Reshaping a nanobody against chicken CD28

A glutamate, acidic and able to accept hydrogen bonds, sits on a strand of the Ig-like V-type domain of chicken T-cell-specific surface glycoprotein CD28 homolog. That domain is our target, and the binder is a nanobody with three binding loops, CDR1 to CDR3. All structures and changes in binding here are computational predictions, not observations.

Target: LLIVANRTATLVCNYTYNGTGKEFRASLHKGTDSAVEVCFISWNMTKINSNSNKEFNCRGIHDKDKVIFNLWNMSASQTDIYFCKIEAMYPPPYVYNEKSNGTVIHVRET

Starting nanobody: QVQLVESGGGLVQAGGSLRLSCAASGSIKNFKRLGWYRQAPGKQRELVAAITSFGNIDYADSVKGRFTLSRDNAKNTVYLQMNSLKPEDTAVYYCNVELLKDYWGQGTQVTVSS

Predicted complex (target, then binder):
């Protein structure tokens, strides 16, 4: 779905939440088994926390009803399918857990 | 690769108290939830108490007001203070950290005699 020639990719993860959640987490996962978490962003009403896997250059940005994951300085070995996951973390019930259909990123050799 | 080691279980009379400890090896800096589950014989494993990365704590209704979850970040350890114990609190207690996947300790037995 996405051919990357300049080692940079942007994934936009839209979500719809109509509930009473106060704490959220969005994460970007690599691979068909989603075994590798690339990076995440967590937020509540006042605070944001984010981090990335040391093997990736990735940052998440939360903007209203979407999360934007920016990847840069990608290598060809990072060619894979990527999934966005958005979760309501608090309070219970923990029923909001949306996973994207997946986006293939192909990183061209330079 | 996180390893969790529970301690503090044992036999106690009803109305007594125990303090469970769970020491984590490896990084749990980016945890989603961290806390305690329990499983009594013939029952499914159930949540006892869990804390989120922003500090919100969810207690099972059956333990509210009696159990207190706390952390010592310097020692990479989570505690469960269990007061006013009842025979129905008898179970194997498991430490859990939710990261990319769930990590579990081997469990510690708590037995409350009447």
């Amino acid at each position: 779905l996405l051919i990357v020639a300049n080692r940079t990719a942007t994934l936009v993860c839209n979500y719809t939440y109509n509930g009473t959640g106060k704490e959220f987490r969005a994460s970007l996962h690599k691979g068909t088994d989603s075994a590798v978490e690339v990076c995440f962003i967590s937020w509540n009403m006042t605070k944001i926390n984010s981090n990335s896997n040391k093997e990736f250059n990735c940052r998440g940005i939360h903007d209203k009803d979407k999360v934007i994951f920016n990847l840069w300085n990608m290598s060809a070995s990072q060619t894979d399918i990527y999934f966005c996951k958005i979760e309501a973390m608090y309070p219970p019930p923990y029923v909001y857990n949306e996973k994207s259909n997946g986006t293939v990123i192909h990183v061209r050799e330079t | 690769q996180v390893q969790l080691v529970e301690s503090g279980g044992g036999l106690v009379q009803a109305g007594g108290s125990l303090r469970l400890s769970c020491a984590a090896s490896g990084s749990i800096k980016n945890f989603k939830r961290l806390g305690w589950y329990r499983q009594a014989p013939g029952k499914q494993r159930e949540l006892v108490a869990a804390i989120t990365s922003f500090g919100n704590i969810d207690y099972a209704d059956s333990v509210k007001g009696r159990f207190t979850l706390s952390r010592d970040n310097a020692k990479n350890t989570v505690y469960l203070q269990m007061n006013s114990l009842k025979p129905e609190d008898t179970a194997v207690y498991y430490c859990n950290v939710e990261l990319l996947k769930d990590y579990w300790g081997q469990g510690t037995q708590v037995t409350v005699s009447s």

Numbering runs sequentially along each chain, not by an antibody scheme. Every replacement is in the binder, and each variant is compared with the parent sequence, the best design so far.

What does T52→P/I57→Y do in CDR2? T52 hydrogen-bonds to the target's glutamate, E23, and rests against target Y90, which I57 only grazes.

Prediction: a large loss, with no reliable binding pose. Proline lacks the hydroxyl and constrains the backbone, which may be the cause, though the bulkier tyrosine could contribute.

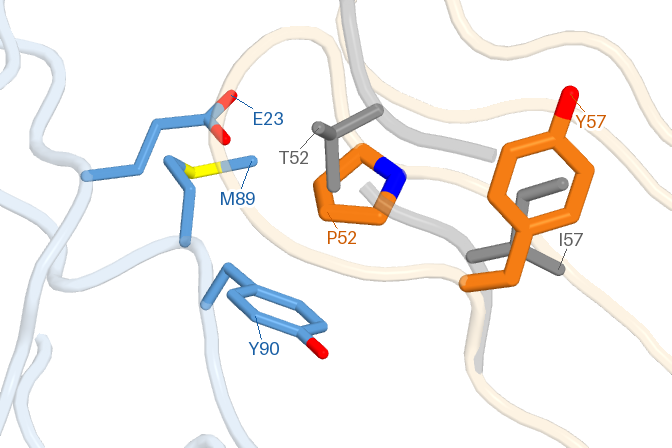
T52→P/I57→Y laid onto the parent's pose near E23, M89 and Y90, with old side chains gray, new ones orange and target residues blue. These views use one predicted model apiece and draw its polar contacts as dashes; a bond that most other predictions lack is treated as absent in the text.

How does N30→M/D58→E fare? N30, in CDR1, lies on target F40 and hydrogen-bonds to target N51. D58, in CDR2, meets target P92 and hydrogen-bonds to target Y94.

Prediction: the variant ranks lower. E58 keeps the aspartate's contacts. M30 touches more target surface and bonds to target R25 through its backbone, but gives up the bond to N51, perhaps a poor trade.

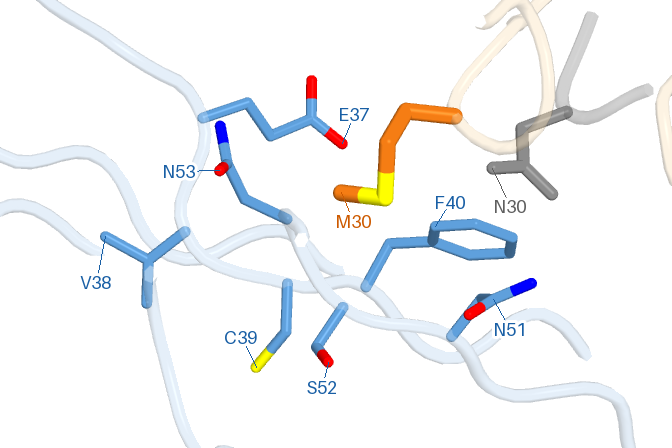
N30→M beside target E37, F40 and N51.

What about K32→T/D58→L? K32, in CDR1, forms a salt bridge with target E87 and leans on target R25 and M89, despite nearby positive charges. D58 still bonds to target Y94.

Prediction: severely damaging, and no dependable pose emerges. Both the salt bridge and the hydrogen bond become impossible, and either could matter.

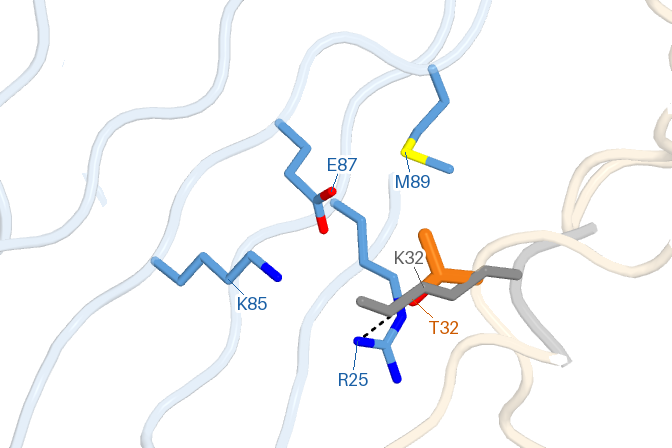
K32→T among target R25, K85, E87 and M89.

What follows from N56→S? This CDR2 asparagine hydrogen-bonds to target E23 and sits against target Y90.

Prediction: a gain, making this the parent sequence. Serine keeps both contacts, and binder F54 now reaches target N44. A shorter hydrogen-bond donor may let the loop settle more comfortably.

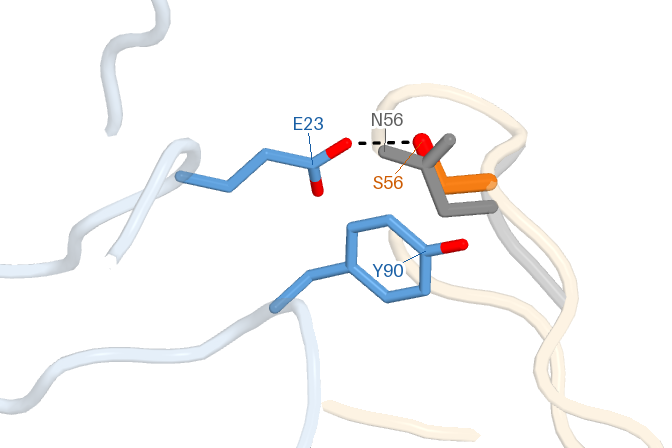
N56→S with target E23 and Y90.

Where does D58→Y/L100→N lead? D58 contacts target P92 and Y94, while L100, in CDR3, touches target A35.

Prediction: no clear change, so the parent stays. Y58 trades the bond to Y94 for packing against target Y90 as well as P92, and N100 has no lasting contact. A benefit and a cost may cancel.

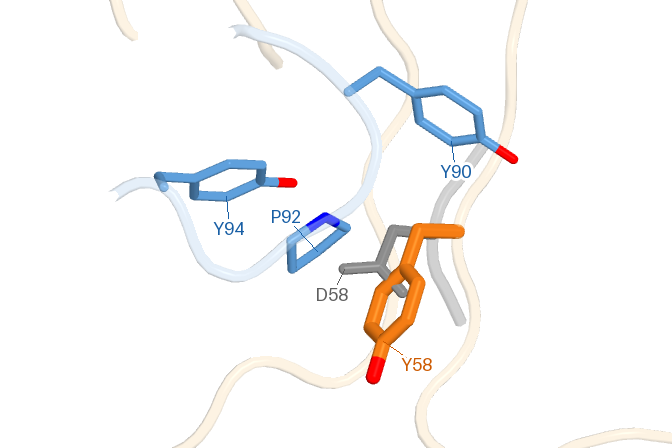
D58→Y near target Y90, P92 and Y94.

How about S53→I/F54→L in CDR2? S53 has no steady partner, whereas F54 nestles among target E23, S42, W43, N44, K47 and N49.

Prediction: the pair is advantageous, and both replacements carry forward. I53 reaches target F40 and N49. L54 keeps the ring's neighbours and adds a backbone hydrogen bond to target K47. Extra nonpolar contact or a better fit could explain the gain.

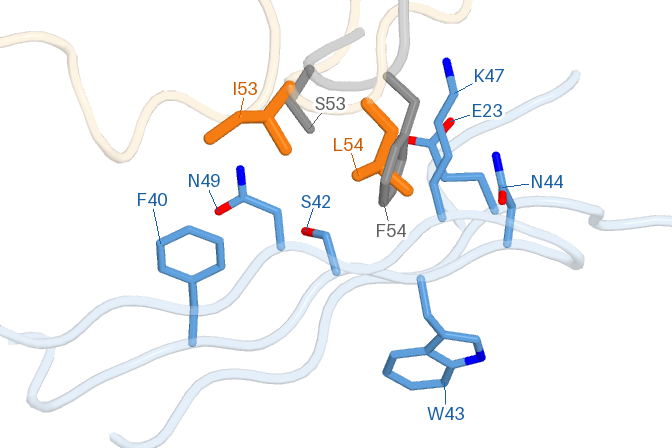
S53→I/F54→L with target F40, S42, W43, K47 and N49.

What happens with L54→F/S56→G? L54 occupies the patch around target W43, and S56 contacts target E23 and Y90.

Prediction: the variant binds worse. F54 covers the patch but lacks the backbone bond to target K47. G56 bonds to E23 through its backbone and no longer meets Y90. Either loss may be responsible.

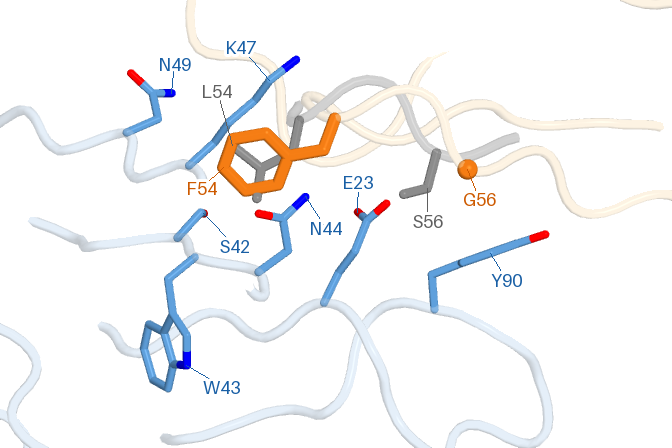
L54→F/S56→G near target E23, W43, K47 and Y90.

Does K101→R matter? This CDR3 lysine has no stable contact with the target.

Prediction: tolerated without gain, and not kept. Arginine finds no partner either, so the swap probably leaves the interface undisturbed.

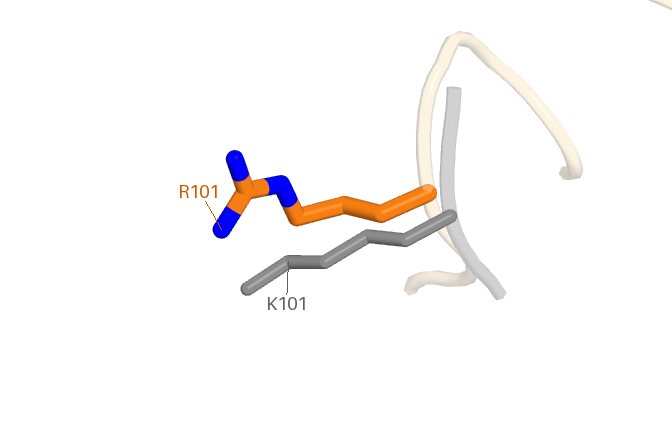
K101→R, with no target residue close enough to draw.

What does L54→D do? The leucine lies between target residues that include E23, W43 and K47.

Prediction: a large loss, with no trustworthy pose. Aspartate removes nonpolar bulk and would put a negative charge beside E23, both plausibly costly.

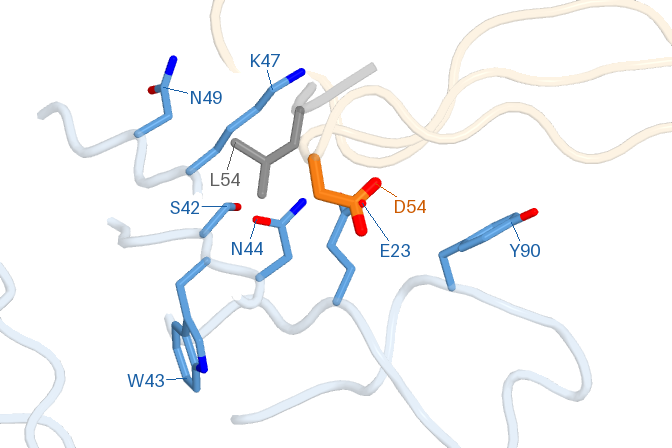
L54→D laid onto the parent's pose near target E23, W43 and K47.

And L54→S, replacing the same leucine against target W43 and its neighbours?

Prediction: this variant ranks far lower. Serine hydrogen-bonds to target E23 and N49 but abandons the packing against S42, W43, N44 and K47. Since an uncharged replacement also suffers, the patch appears to need hydrophobic bulk.

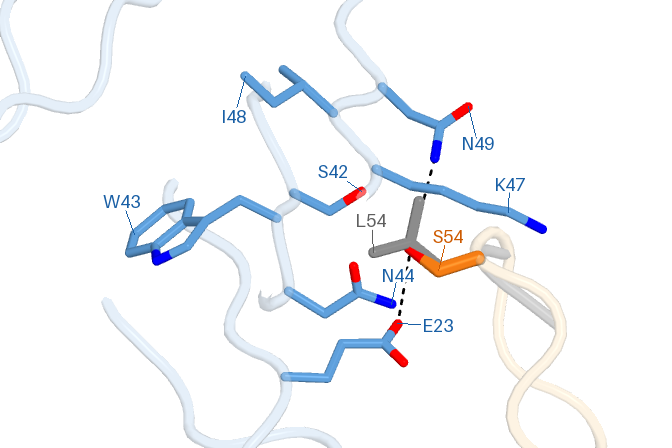
L54→S with target E23, W43 and N49.

How does S56→T/D58→Y compare? S56 contacts target E23 and Y90, and D58 contacts target P92 and Y94.

Prediction: it binds better and becomes the parent sequence. T56 preserves the serine's contacts while adding a methyl group, and Y58 lies against Y90 and P92. An aromatic ring plausibly suits that ring-rich surface, but the credit cannot be divided between the replacements.

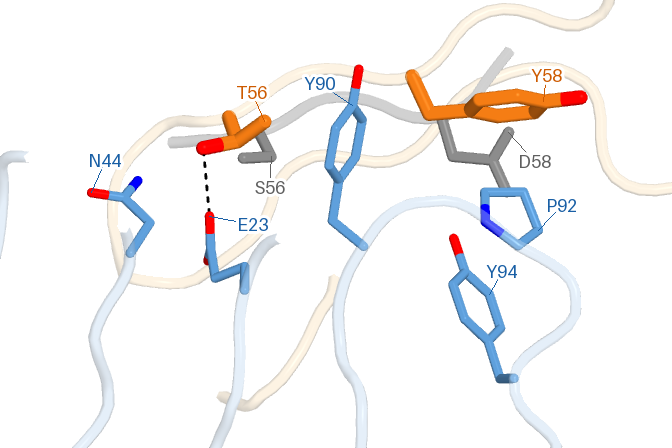
S56→T/D58→Y near target E23, Y90, P92 and Y94.

What comes of R33→P in CDR1? The arginine hydrogen-bonds to the backbone of target M89 and lies along M89 and target Y94.

Prediction: a loss. Proline touches both residues but cannot donate the bond, and binder N30 loses its bond to target N51. The missing donor and a stiffer loop are likely causes.

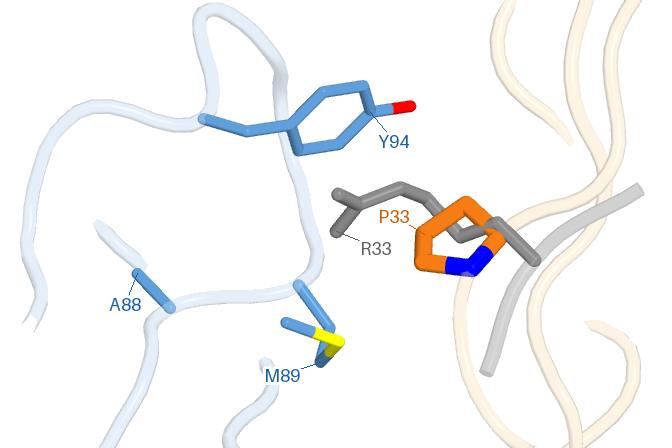
R33→P beside target A88, M89 and Y94.

What if T56→N/Y58→D restores the starting residues? T56 bonds to target E23, and Y58 covers target Y90 and P92.

Prediction: the variant ranks lower. N56 still bonds to E23 and D58 regains its bond to target Y94, but position 58 leaves Y90, and binder framework residue L47 loses target P92 and Y94. Packing here seems worth more than the recovered bond.

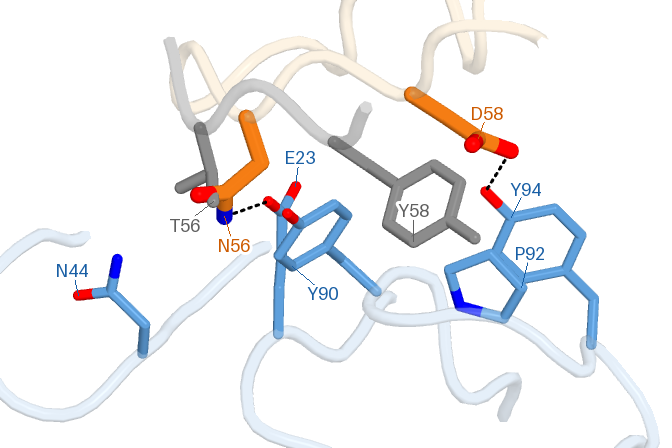
T56→N/Y58→D near target E23, Y90, P92 and Y94.

How does N30→S/Y58→L turn out? N30 contacts target F40 and N51, and Y58 spans target Y90 and P92.

Prediction: damaging. S30 keeps F40 and makes a backbone bond to target R25, but loses N51. L58 reaches only P92, and binder L47 again loses its contacts. Both side chains may be too short.

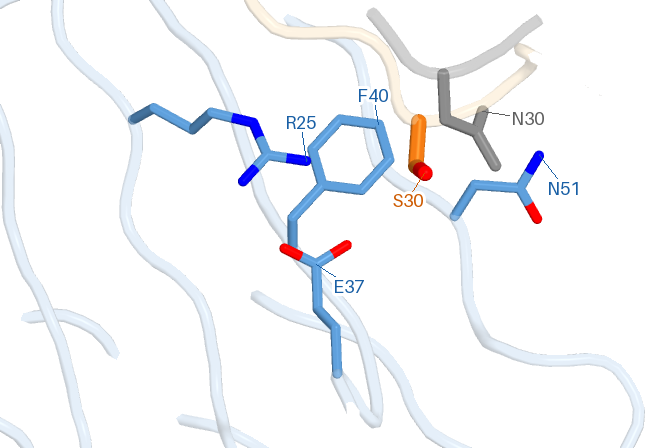
N30→S with target R25, F40 and N51.

What about R33→F/T56→R? R33 hydrogen-bonds to the backbone of target M89, and T56 to target E23.

Prediction: a large loss. The new residues retain the packing, but both bonds disappear. Although arginine could pair with a glutamate, R56 does not, perhaps because it is too long for the space.

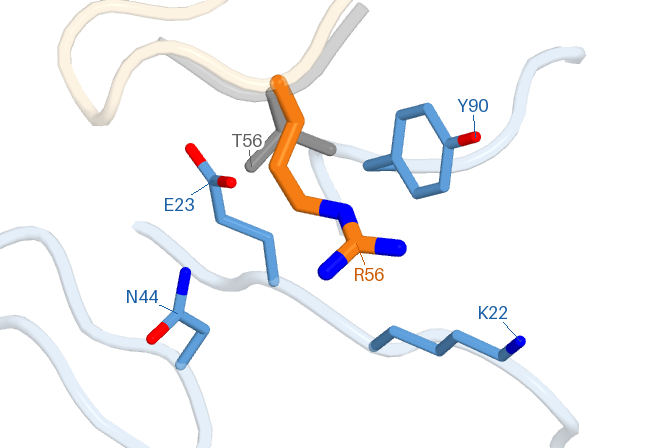
T56→R near target K22, E23, N44 and Y90.

Where does R33→I/Y58→P rank? R33 contacts target M89 and Y94, and Y58 contacts target Y90 and P92.

Prediction: far below the parent. Both newcomers touch the same partners, yet I33 cannot bond to the M89 backbone. Proline may also distort the chain at 58, something the contacts alone do not reveal.

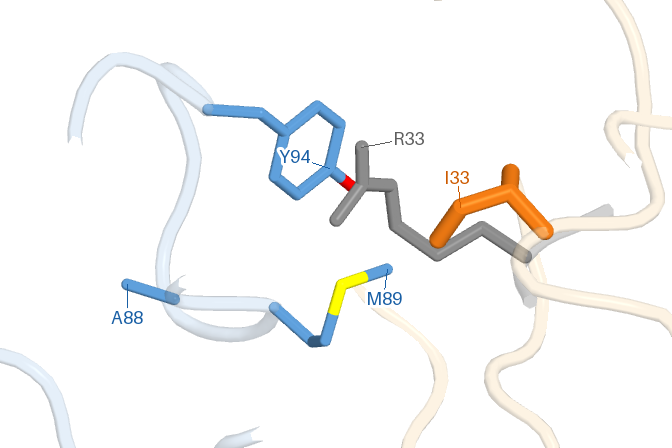
R33→I beside target A88, M89 and Y94.

What does R33→W/I53→L bring? R33 bonds to the backbone of target M89, while I53 now only brushes target S42 and N49.

Prediction: the variant binds worse. L53 meets target F40, and W33 rests on M89 and target Y94 without the hydrogen bond. Every replacement at 33 loses that bond, which suggests that packing cannot substitute for it.

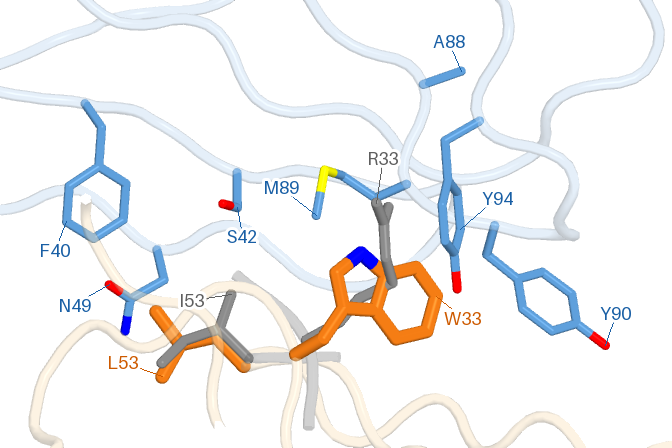
R33→W/I53→L with target F40, M89 and Y94.

Does I57→L make a difference? This CDR2 isoleucine makes only glancing contact with target Y90.

Prediction: essentially unchanged, so the parent stands. Leucine is equally peripheral, which probably explains the indifference.

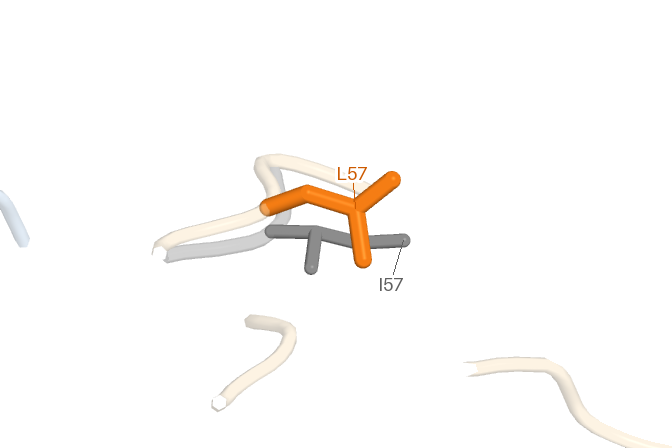
I57→L, with no target residue near enough to show.

The best design overall carries S53→I/F54→L/N56→T/D58→Y, all in CDR2. It is predicted to bind far better than the starting nanobody, with a confidently modelled interface.

Final nanobody: QVQLVESGGGLVQAGGSLRLSCAASGSIKNFKRLGWYRQAPGKQRELVAAITILGTIYYADSVKGRFTLSRDNAKNTVYLQMNSLKPEDTAVYYCNVELLKDYWGQGTQVTVSS

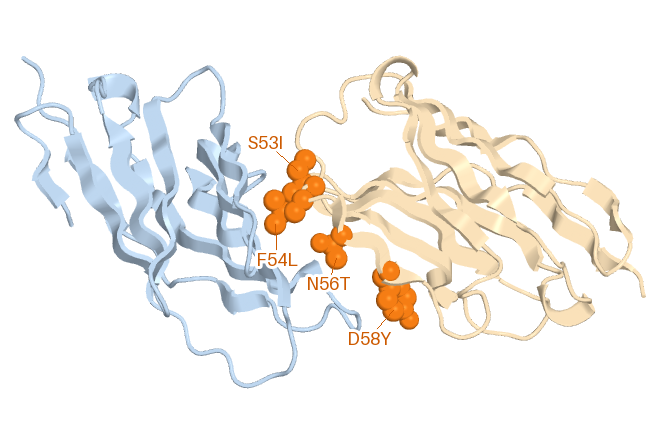
The final complex, target pale blue and binder pale orange, with side chains that differ from the start as orange spheres.

What, then, does this target want? The predictions favor a hydrophobic side chain at binder position 54, leucine in the best design, against the patch around target W43. They favor small hydroxyl-bearing residues at 52 and 56 that hydrogen-bond to target E23, and tyrosine at 58 against target Y90 and P92, with binder L47 alongside. In CDR1 they favor arginine at 33 for the backbone of target M89. Lysine at 32 for target E87 and asparagine at 30 for target N51 also look worth keeping, though neither is replaced alone.

Conservative swaps at 57 and 101 make little predicted difference. The models argue against small polar or acidic residues at 54 and against giving up arginine's hydrogen bond at 33. Less certainly, since they appear only in paired replacements, they disfavor proline at 52 or 58 and glycine or arginine at 56.